Side-chain replacements in a minibinder against a streptococcal Mur ligase domain

The starting design is a 63-residue minibinder modelled against a Mur ligase C-terminal domain-containing protein from Streptococcus.

Target sequence: MLPFFFIDYAHNGDSLEKLLSVVEPHQAGNITLIIGAMGNKGESRRKDFGKVISQHPRISPILTTDDPNFEDPSAICTEIAKHINRPATIIVDRALSIKTALSKTKTSDDAVIIAEKGADAFQLVNGERTAYAGDRAIASQFL

Starting design: MEVIYGGKTFKLTIEDLPEENIKILNIEFKASSEEERKEMLKDAEIIKKRFSSSFPVSIKEVD

The predicted pose of the binder on its target:
Amino acid sequence: MLPFFFIDYAHNGDSLEKLLSVVEPHQAGNITLIIGAMGNKGESRRKDFGKVISQHPRISPILTTDDPNFEDPSAICTEIAKHINRPATIIVDRALSIKTALSKTKTSDDAVIIAEKGADAFQLVNGERTAYAGDRAIASQFL
Amino acid sequence: MEVIYGGKTFKLTIEDLPEENIKILNIEFKASSEEERKEMLKDAEIIKKRFSSSFPVSIKEVD
């Protein structure tokens, strides 16, 4: 009856594809993917993420903030969205993006996949580690 | 990979045994009480049933 939440360190196109391939066949409902990209490096990942998401039409992406460093988080999300073959939701506040995905789940056939940060309890903002409660802690508040 | 179900966290790993041409899904959990252990075993069986069509599944309590 309860929805499934998947948290994983998937942080490039290959690992994202593998993660979706494990989850997708076992979830008959909607699958929401929480994903962002690092700022100031790894720019090719933005294209790769968009390409993988485009190849998985059942996935409902919410583009959000990973570690923006000195880049504008909204600009990073917009760049990923350019490579997705359909409209994508952007919610730059990562905690809010997770809460929003949770509020949309109805049954155990629905899933939320939260990528990239794994167990990290920080975000890199302007060169500094800024406090972040962690994907697991945020998801657990609403379950 | 971690799975949160019913507010509890389970660790899922896929063990590749290429000699046997088998991939095993391992579900691990840690419980702090007998009552939590019973509840988590129940939830782990639900997770196991979800993935059983693709993997043999092993459920393990860890310390």
């Amino acid at each position: 009856m309860l929805p499934f939440f998947f948290i994983d360190y998937a942080h490039n196109g290959d690992s994202l594809e593998k993660l979706l391939s494990v989850v997708e066949p076992h979830q008959a409902g909607n699958i929401t993917l929480i994903i962002g990209a690092m700022g100031n490096k790894g720019e090719s990942r933005r294209k790769d993420f968009g390409k993988v998401i485009s190849q998985h039409p059942r996935i409902s992406p919410i583009l959000t903030t990973d570690d923006p460093n000195f880049e504008d988080p909204s600009a990073i999300c917009t760049e990923i969205a350019k490579h997705i073959n359909r409209p994508a939701t952007i919610i730059v506040d990562r905690a809010l993006s997770i809460k929003t995905a949770l509020s949309k789940t109805k049954t155990s056939d629905d899933a939320v996949i939260i990528a990239e940060k794994g167990a990290d309890a920080f975000q890199l903002v302007n060169g500094e580690r800024t406090a972040y409660a962690g994907d697991r802690a945020i998801a657990s508040q609403f379950l | 990979m971690e799975v949160i179900y019913g507010g509890k966290t389970f660790k899922l790993t896929i063990e590749d045994l290429p000699e046997e041409n088998i991939k095993i899904l391992n579900i691990e959990f840690k419980a702090s009480s007998e009552e939590e252990r019973k509840e988590m075993l129940k939830d782990a069986e639900i997770i196991k049933k979800r993935f059983s069509s693709s993997f043999p599944v092993s459920i393990k309590e860890v310390d």

No binding was measured: all structures and outcomes here come from computational prediction.

The binder's first strand pairs with a target strand, with backbone hydrogen bonds from binder E2 to target I7 and from binder I4 to target F5. Along this strand, binder M1 and V3 rest on target F6, binder I4 on target I7, R136 and L143, and binder Y5 on target L2 and F4. Target R136 also forms a salt bridge with binder E2 and touches binder T9. From the binder's helix, F51 meets target F6 and H26, while R50 lies against target F4 and H26 and hydrogen bonds to H26, Q27 and S108. Binder S54 also hydrogen bonds to target H26.

Each trial makes replacements in the incumbent, the best binder so far, which is initially the starting design.

Trial 1 combines N to G at position 21 with I to L at position 22, both in the third strand and without steady target contact. Predicted binding after these replacements is about the same. The new residues also stay clear of the target, and neither is kept.

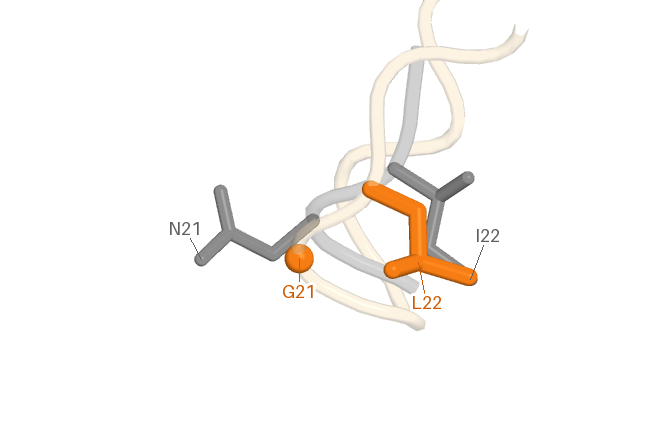
N to G at position 21 and I to L at position 22, with no target residue in range; close-ups show old side chains in gray, new ones in orange and target residues in blue. The close-ups each come from a single predicted structure, whose polar contacts are dashed; the text goes by what most predictions agree on, which may be fewer bonds.

Trial 2 makes S to T at position 54, the loop residue that hydrogen bonds to target H26. The variant is predicted to associate about as readily as the incumbent. Threonine retains a hydroxyl and the same hydrogen bond, so its extra methyl group seems tolerated but unhelpful. S54 stays.

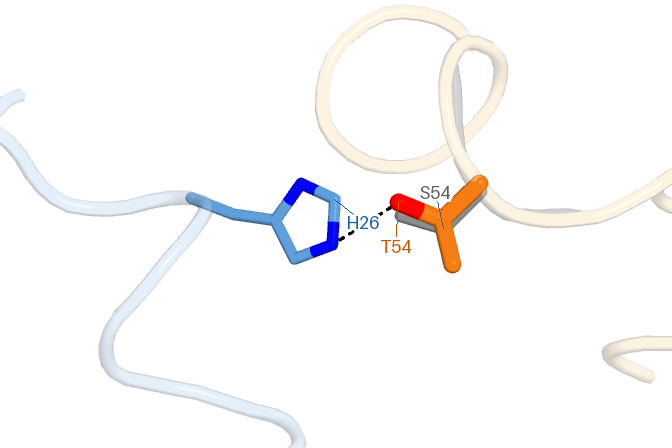
S to T at position 54, beside target H26.

Trial 3 makes E to Q at position 2, where glutamate bonds to the backbone of target I7 and pairs with the charge of target R136. The replacement leaves modelled binding essentially as it was. Glutamine keeps the backbone bond but loses the salt bridge, and binder I4 gains side-chain contact with target F5. The charge therefore appears dispensable here, although E2 is retained.

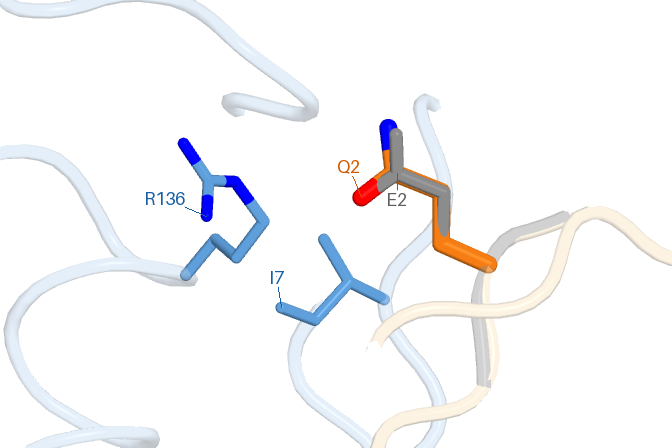
E to Q at position 2, with target I7 and R136.

Trial 4 pairs I to E at position 22 with E to K at position 28, third-strand sites with no lasting target contact. In terms of predicted binding, this is neither a gain nor a loss. Neither new charge engages the target, and the incumbent stands.

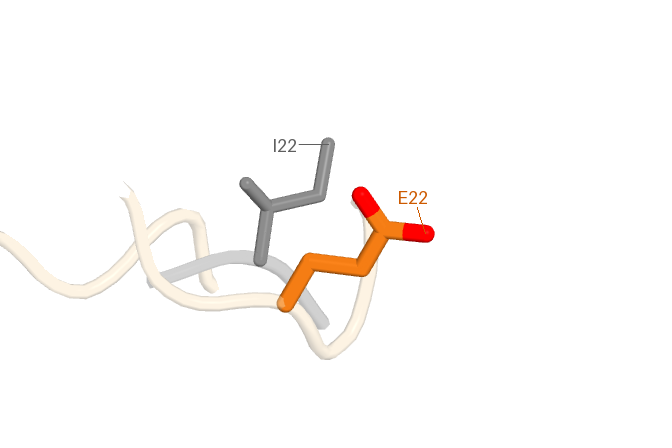
I to E at position 22, with no target residue close enough to draw.

Trial 5 makes F to L at position 51, the helix residue lying against target F6 and H26. Computed affinity declines sharply relative to the incumbent, and the variant cannot be placed reliably on the target. Leucine is hydrophobic but smaller and lacks a flat ring, which suggests that this aromatic patch needs the size or shape of phenylalanine. F51 stays.

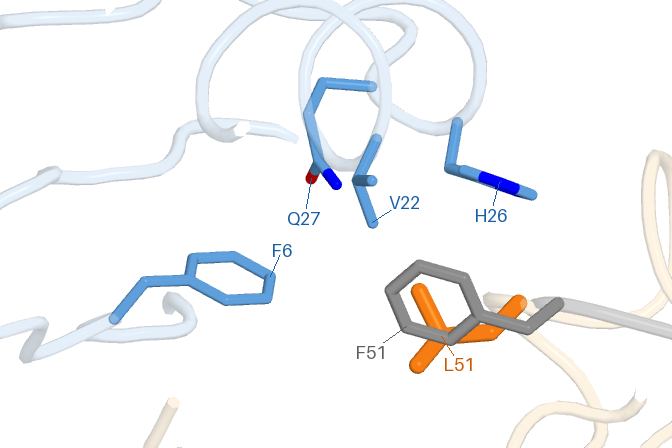
F to L at position 51, among target F6, V22, H26 and Q27.

Trial 6 makes V to I at position 62, a loop residue near the C terminus that does not engage the target. Predicted binding is about the same. Isoleucine makes no steady contact either and is not adopted.

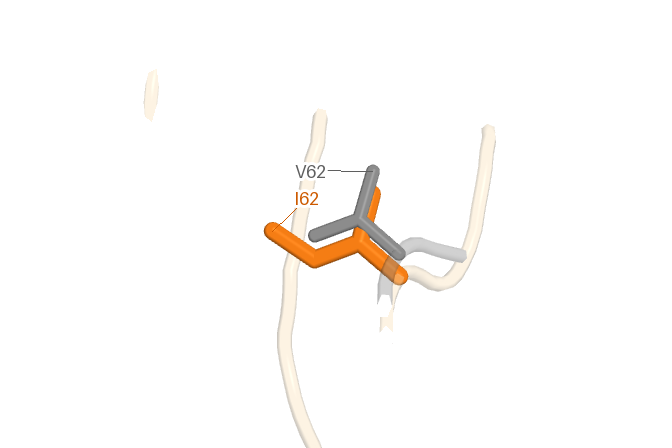
V to I at position 62, with no target residue nearby.

Trial 7 makes Y to K at position 5, where the ring touches target L2 and F4. The variant is expected to associate less readily than the incumbent and is dropped. Lysine reaches F4 but not L2. Binder M1 gains contact with target V23, and binder V3 and I47 with target F4, but binder R50 loses hydrogen bonds to target S108 and the H26 backbone. A flexible, charged side chain probably suits this nonpolar patch less well than a ring.

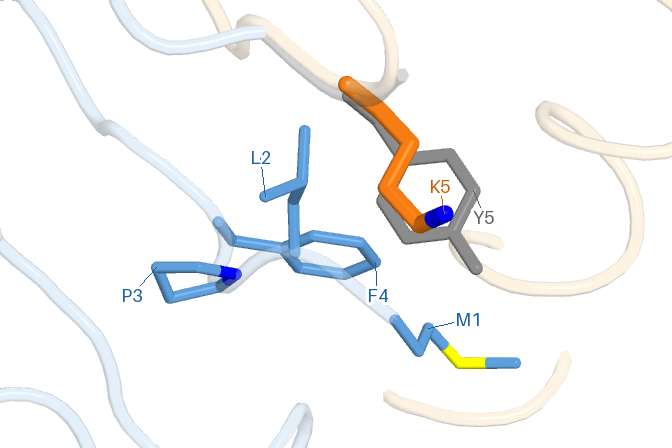
Y to K at position 5, with target M1, L2, P3 and F4.

Trial 8 makes Y to F at position 5, again altering the residue against target L2 and F4. This greatly boosts modelled binding, and the variant becomes the incumbent. Phenylalanine touches target F4 and S108 and leaves L2, while binder I4 gains side-chain contact with target F5, and binder I47 with target F4. Removing the hydroxyl may let the ring settle without burying a polar group. Together with the lysine result, this points to a preference for a nonpolar ring.

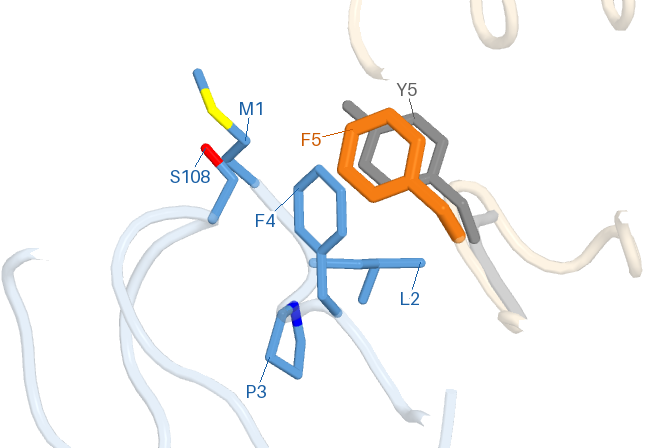
Y to F at position 5, with target M1, L2, P3, F4 and S108.

Trial 9 makes E to D at position 2, shortening the residue that bonds to target I7 and R136. In terms of predicted binding, this is a large step backward, and E2 stays. Aspartate keeps both the backbone bond and the salt bridge, so the contacts do not explain the loss. Since glutamine was tolerated in the starting design, length may matter more than charge. Aspartate is also generally less suited to strands.

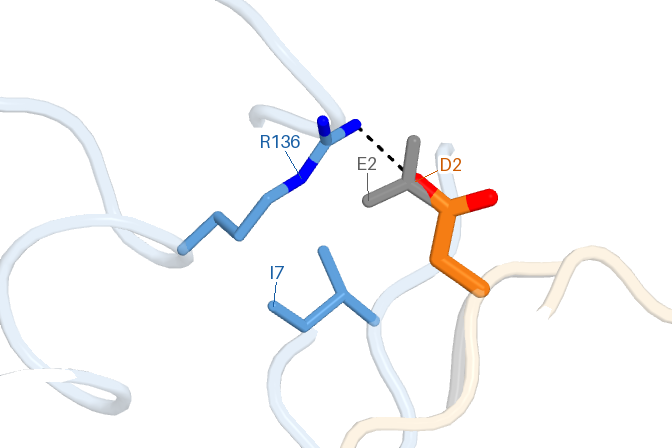
E to D at position 2, with target I7 and R136.

Trial 10 combines E to R at position 2 with F to G at position 5, changing the partner of target I7 and R136 and the ring against target F4 and S108. Computed affinity falls far below the incumbent's, and no dependable binding arrangement emerges. Arginine could repel target R136, while glycine removes the ring and may loosen the strand. Their effects cannot be separated, and neither is kept.

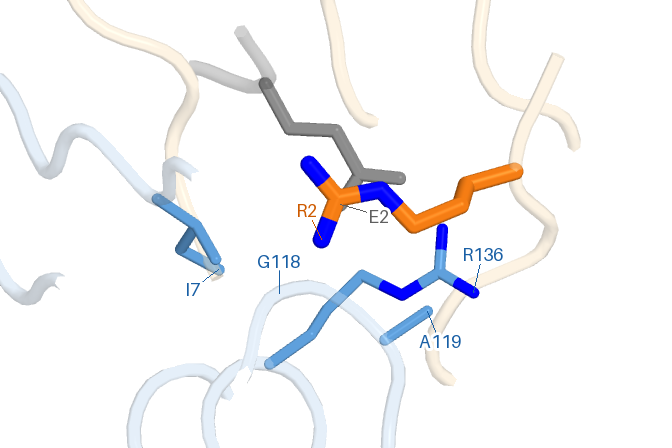
E to R at position 2, overlaid on the earlier design's pose, with target I7, G118, A119 and R136.

Trial 11 combines E to F at position 2 with F to N at position 51, whose original residues meet target I7 and R136, and target F6 and H26, respectively. Predicted binding is much weaker, the binder's placement is uncertain, and the variant is discarded. Losing the ring at position 51 could be enough, as the leucine variant suggests, so little can be concluded about phenylalanine at position 2.

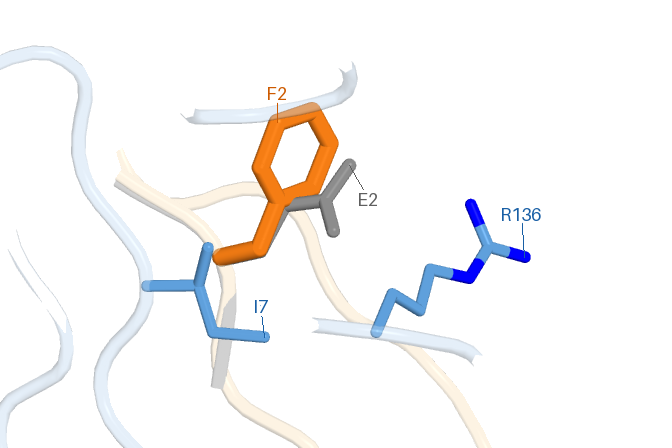
E to F at position 2, with target I7 and R136.

Trial 12 pairs E to L at position 20, in a loop, with P to L at position 56, in the fourth strand. Neither original residue holds a target contact. The variant is predicted to associate more readily and becomes the incumbent, carrying both leucines along with F5. Neither leucine touches the target steadily, but binder V3 gains contact with target F4, and binder R50 loses its bond to the target H26 backbone. The benefit is presumably indirect. Replacing proline restores a backbone NH and could regularize the strand, but neither replacement is tested alone.

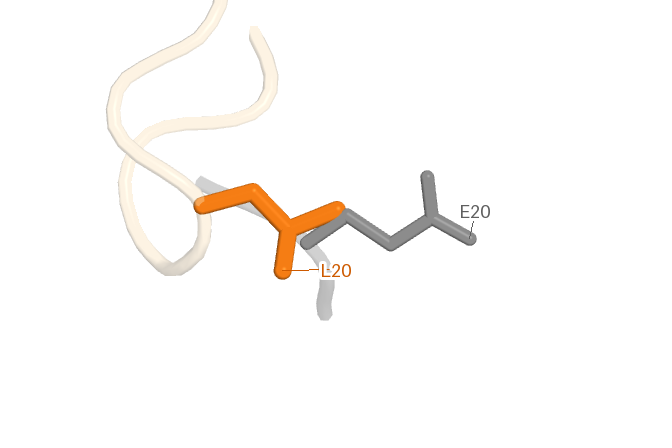
E to L at position 20, with no target residue in range.

Trial 13 makes I to L at position 22, this time alone, at a site away from the interface. It leaves modelled binding about as it was. Leucine again finds no target partner, and I22 stays.

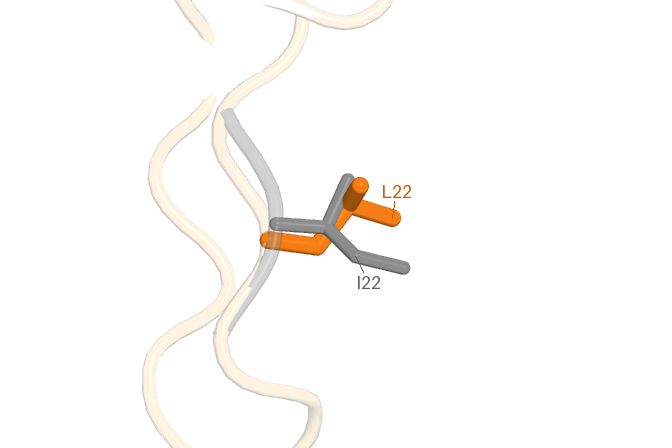
I to L at position 22, with no target residue nearby.

Trial 14 pairs D to H at position 43, in the helix, with V to I at position 62, both lacking steady target contact. For predicted binding, the pair is neither a gain nor a loss. The new side chains also remain off the interface and are not carried forward.

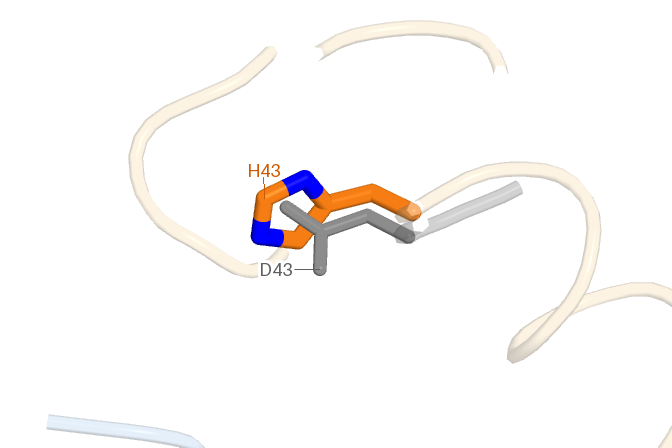
D to H at position 43, with no target residue close enough to draw.

Trial 15 makes I to L at position 24, another third-strand site that does not engage the target. Computed affinity declines relative to the incumbent, so I24 stays. Leucine makes no target contact either, and the interface offers no explanation. The beta-branched isoleucine may better support the binder's own strand or core.

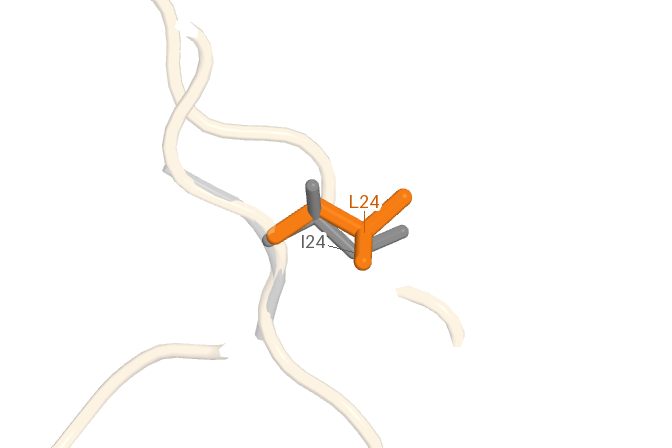
I to L at position 24, with no target residue in range.

Trial 16 combines M to V at position 1, which by now touches target F6 and D8, with T to D at position 9, which touches target R136. Predicted binding is much weaker, and neither replacement is kept. Valine retains the same partners, and aspartate adds a salt bridge to R136, but binder I4 loses contact with that arginine. The new bridge may draw R136 away from I4, or the shorter valine may cover its site less well. The trial cannot distinguish these possibilities.

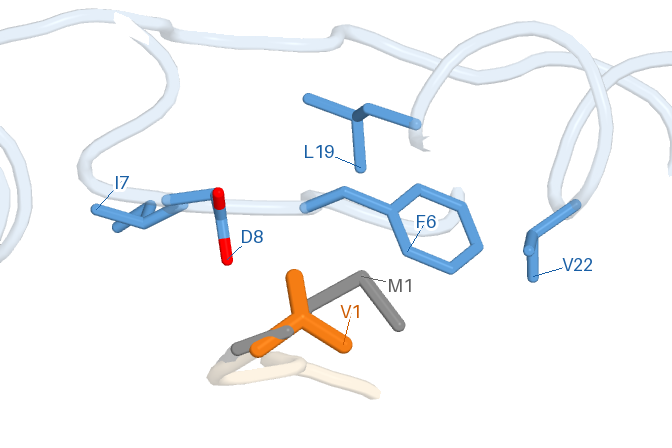
M to V at position 1, with target F6, I7, D8, L19 and V22.

Trial 17 combines E to D at position 2, the partner of target I7 and R136, with F to N at position 51, the ring against target F6 and H26. The variant is expected to associate far less readily than the incumbent, adopts no reliable position on the target, and is dropped. This agrees with the earlier losses from aspartate alone and from removing the F51 ring, although their shares here are unknown.

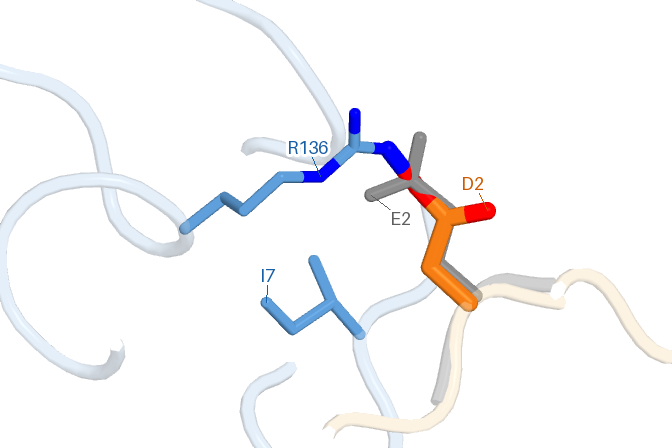
E to D at position 2, with target I7 and R136.

Trial 18 makes V to F at position 3, where valine lies against target F4 and F6. The replacement greatly reduces modelled binding and leaves the binder without a well-defined placement, so V3 stays. A phenyl ring is probably too bulky beside these target rings and may obstruct the strand pairing.

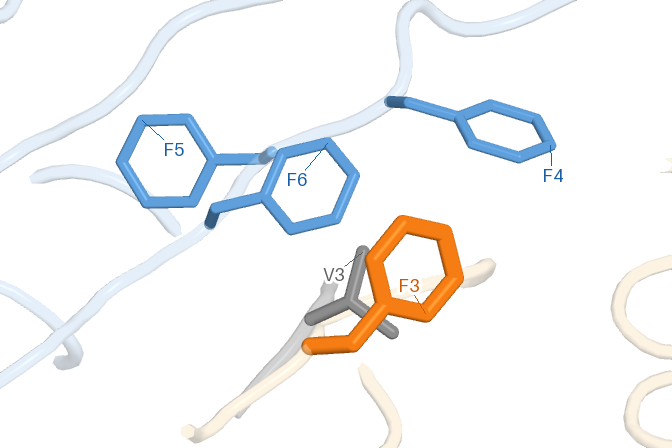
V to F at position 3, with target F4, F5 and F6.

The best design overall comes from trial 12 and carries Y to F at position 5, E to L at position 20 and P to L at position 56. It is predicted to bind far better than the starting design, with a confidently modelled interface.

Final design: MEVIFGGKTFKLTIEDLPELNIKILNIEFKASSEEERKEMLKDAEIIKKRFSSSFLVSIKEVD

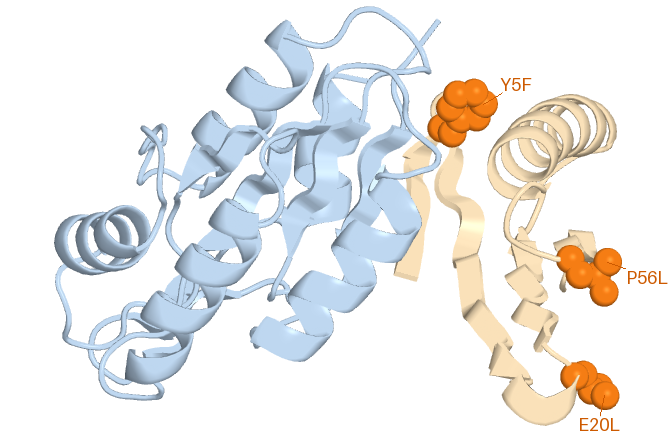
The whole final complex, with the target in pale blue, the binder in pale orange and side chains that differ from the start as orange spheres.

Against this target, the predictions favor a binder strand that pairs with target F5 and I7 and covers the neighboring aromatic surface. They favor a compact valine at binder position 3, against target F4 and F6; phenylalanine at position 5, which in the final model touches target M1 and F4; and phenylalanine at position 51, against target F6 and H26. Position 2 accepts glutamate or, in the starting design, glutamine, and position 54 accepts either small hydroxyl side chain beside target H26. Binder I4 and R50 are never varied but make extensive contacts, I4 mainly nonpolar and R50 including hydrogen bonds to target Q27 and S108 and a final salt bridge to target D109.

The predictions disfavor aspartate at binder position 2, a bulky ring at position 3, lysine at position 5 and loss of the ring at position 51, and they give no sign that salt bridges to target R136 are worth pursuing for their own sake. Away from the interface, most replacements change little, but the models favor keeping I24 and the combination of L20 and L56.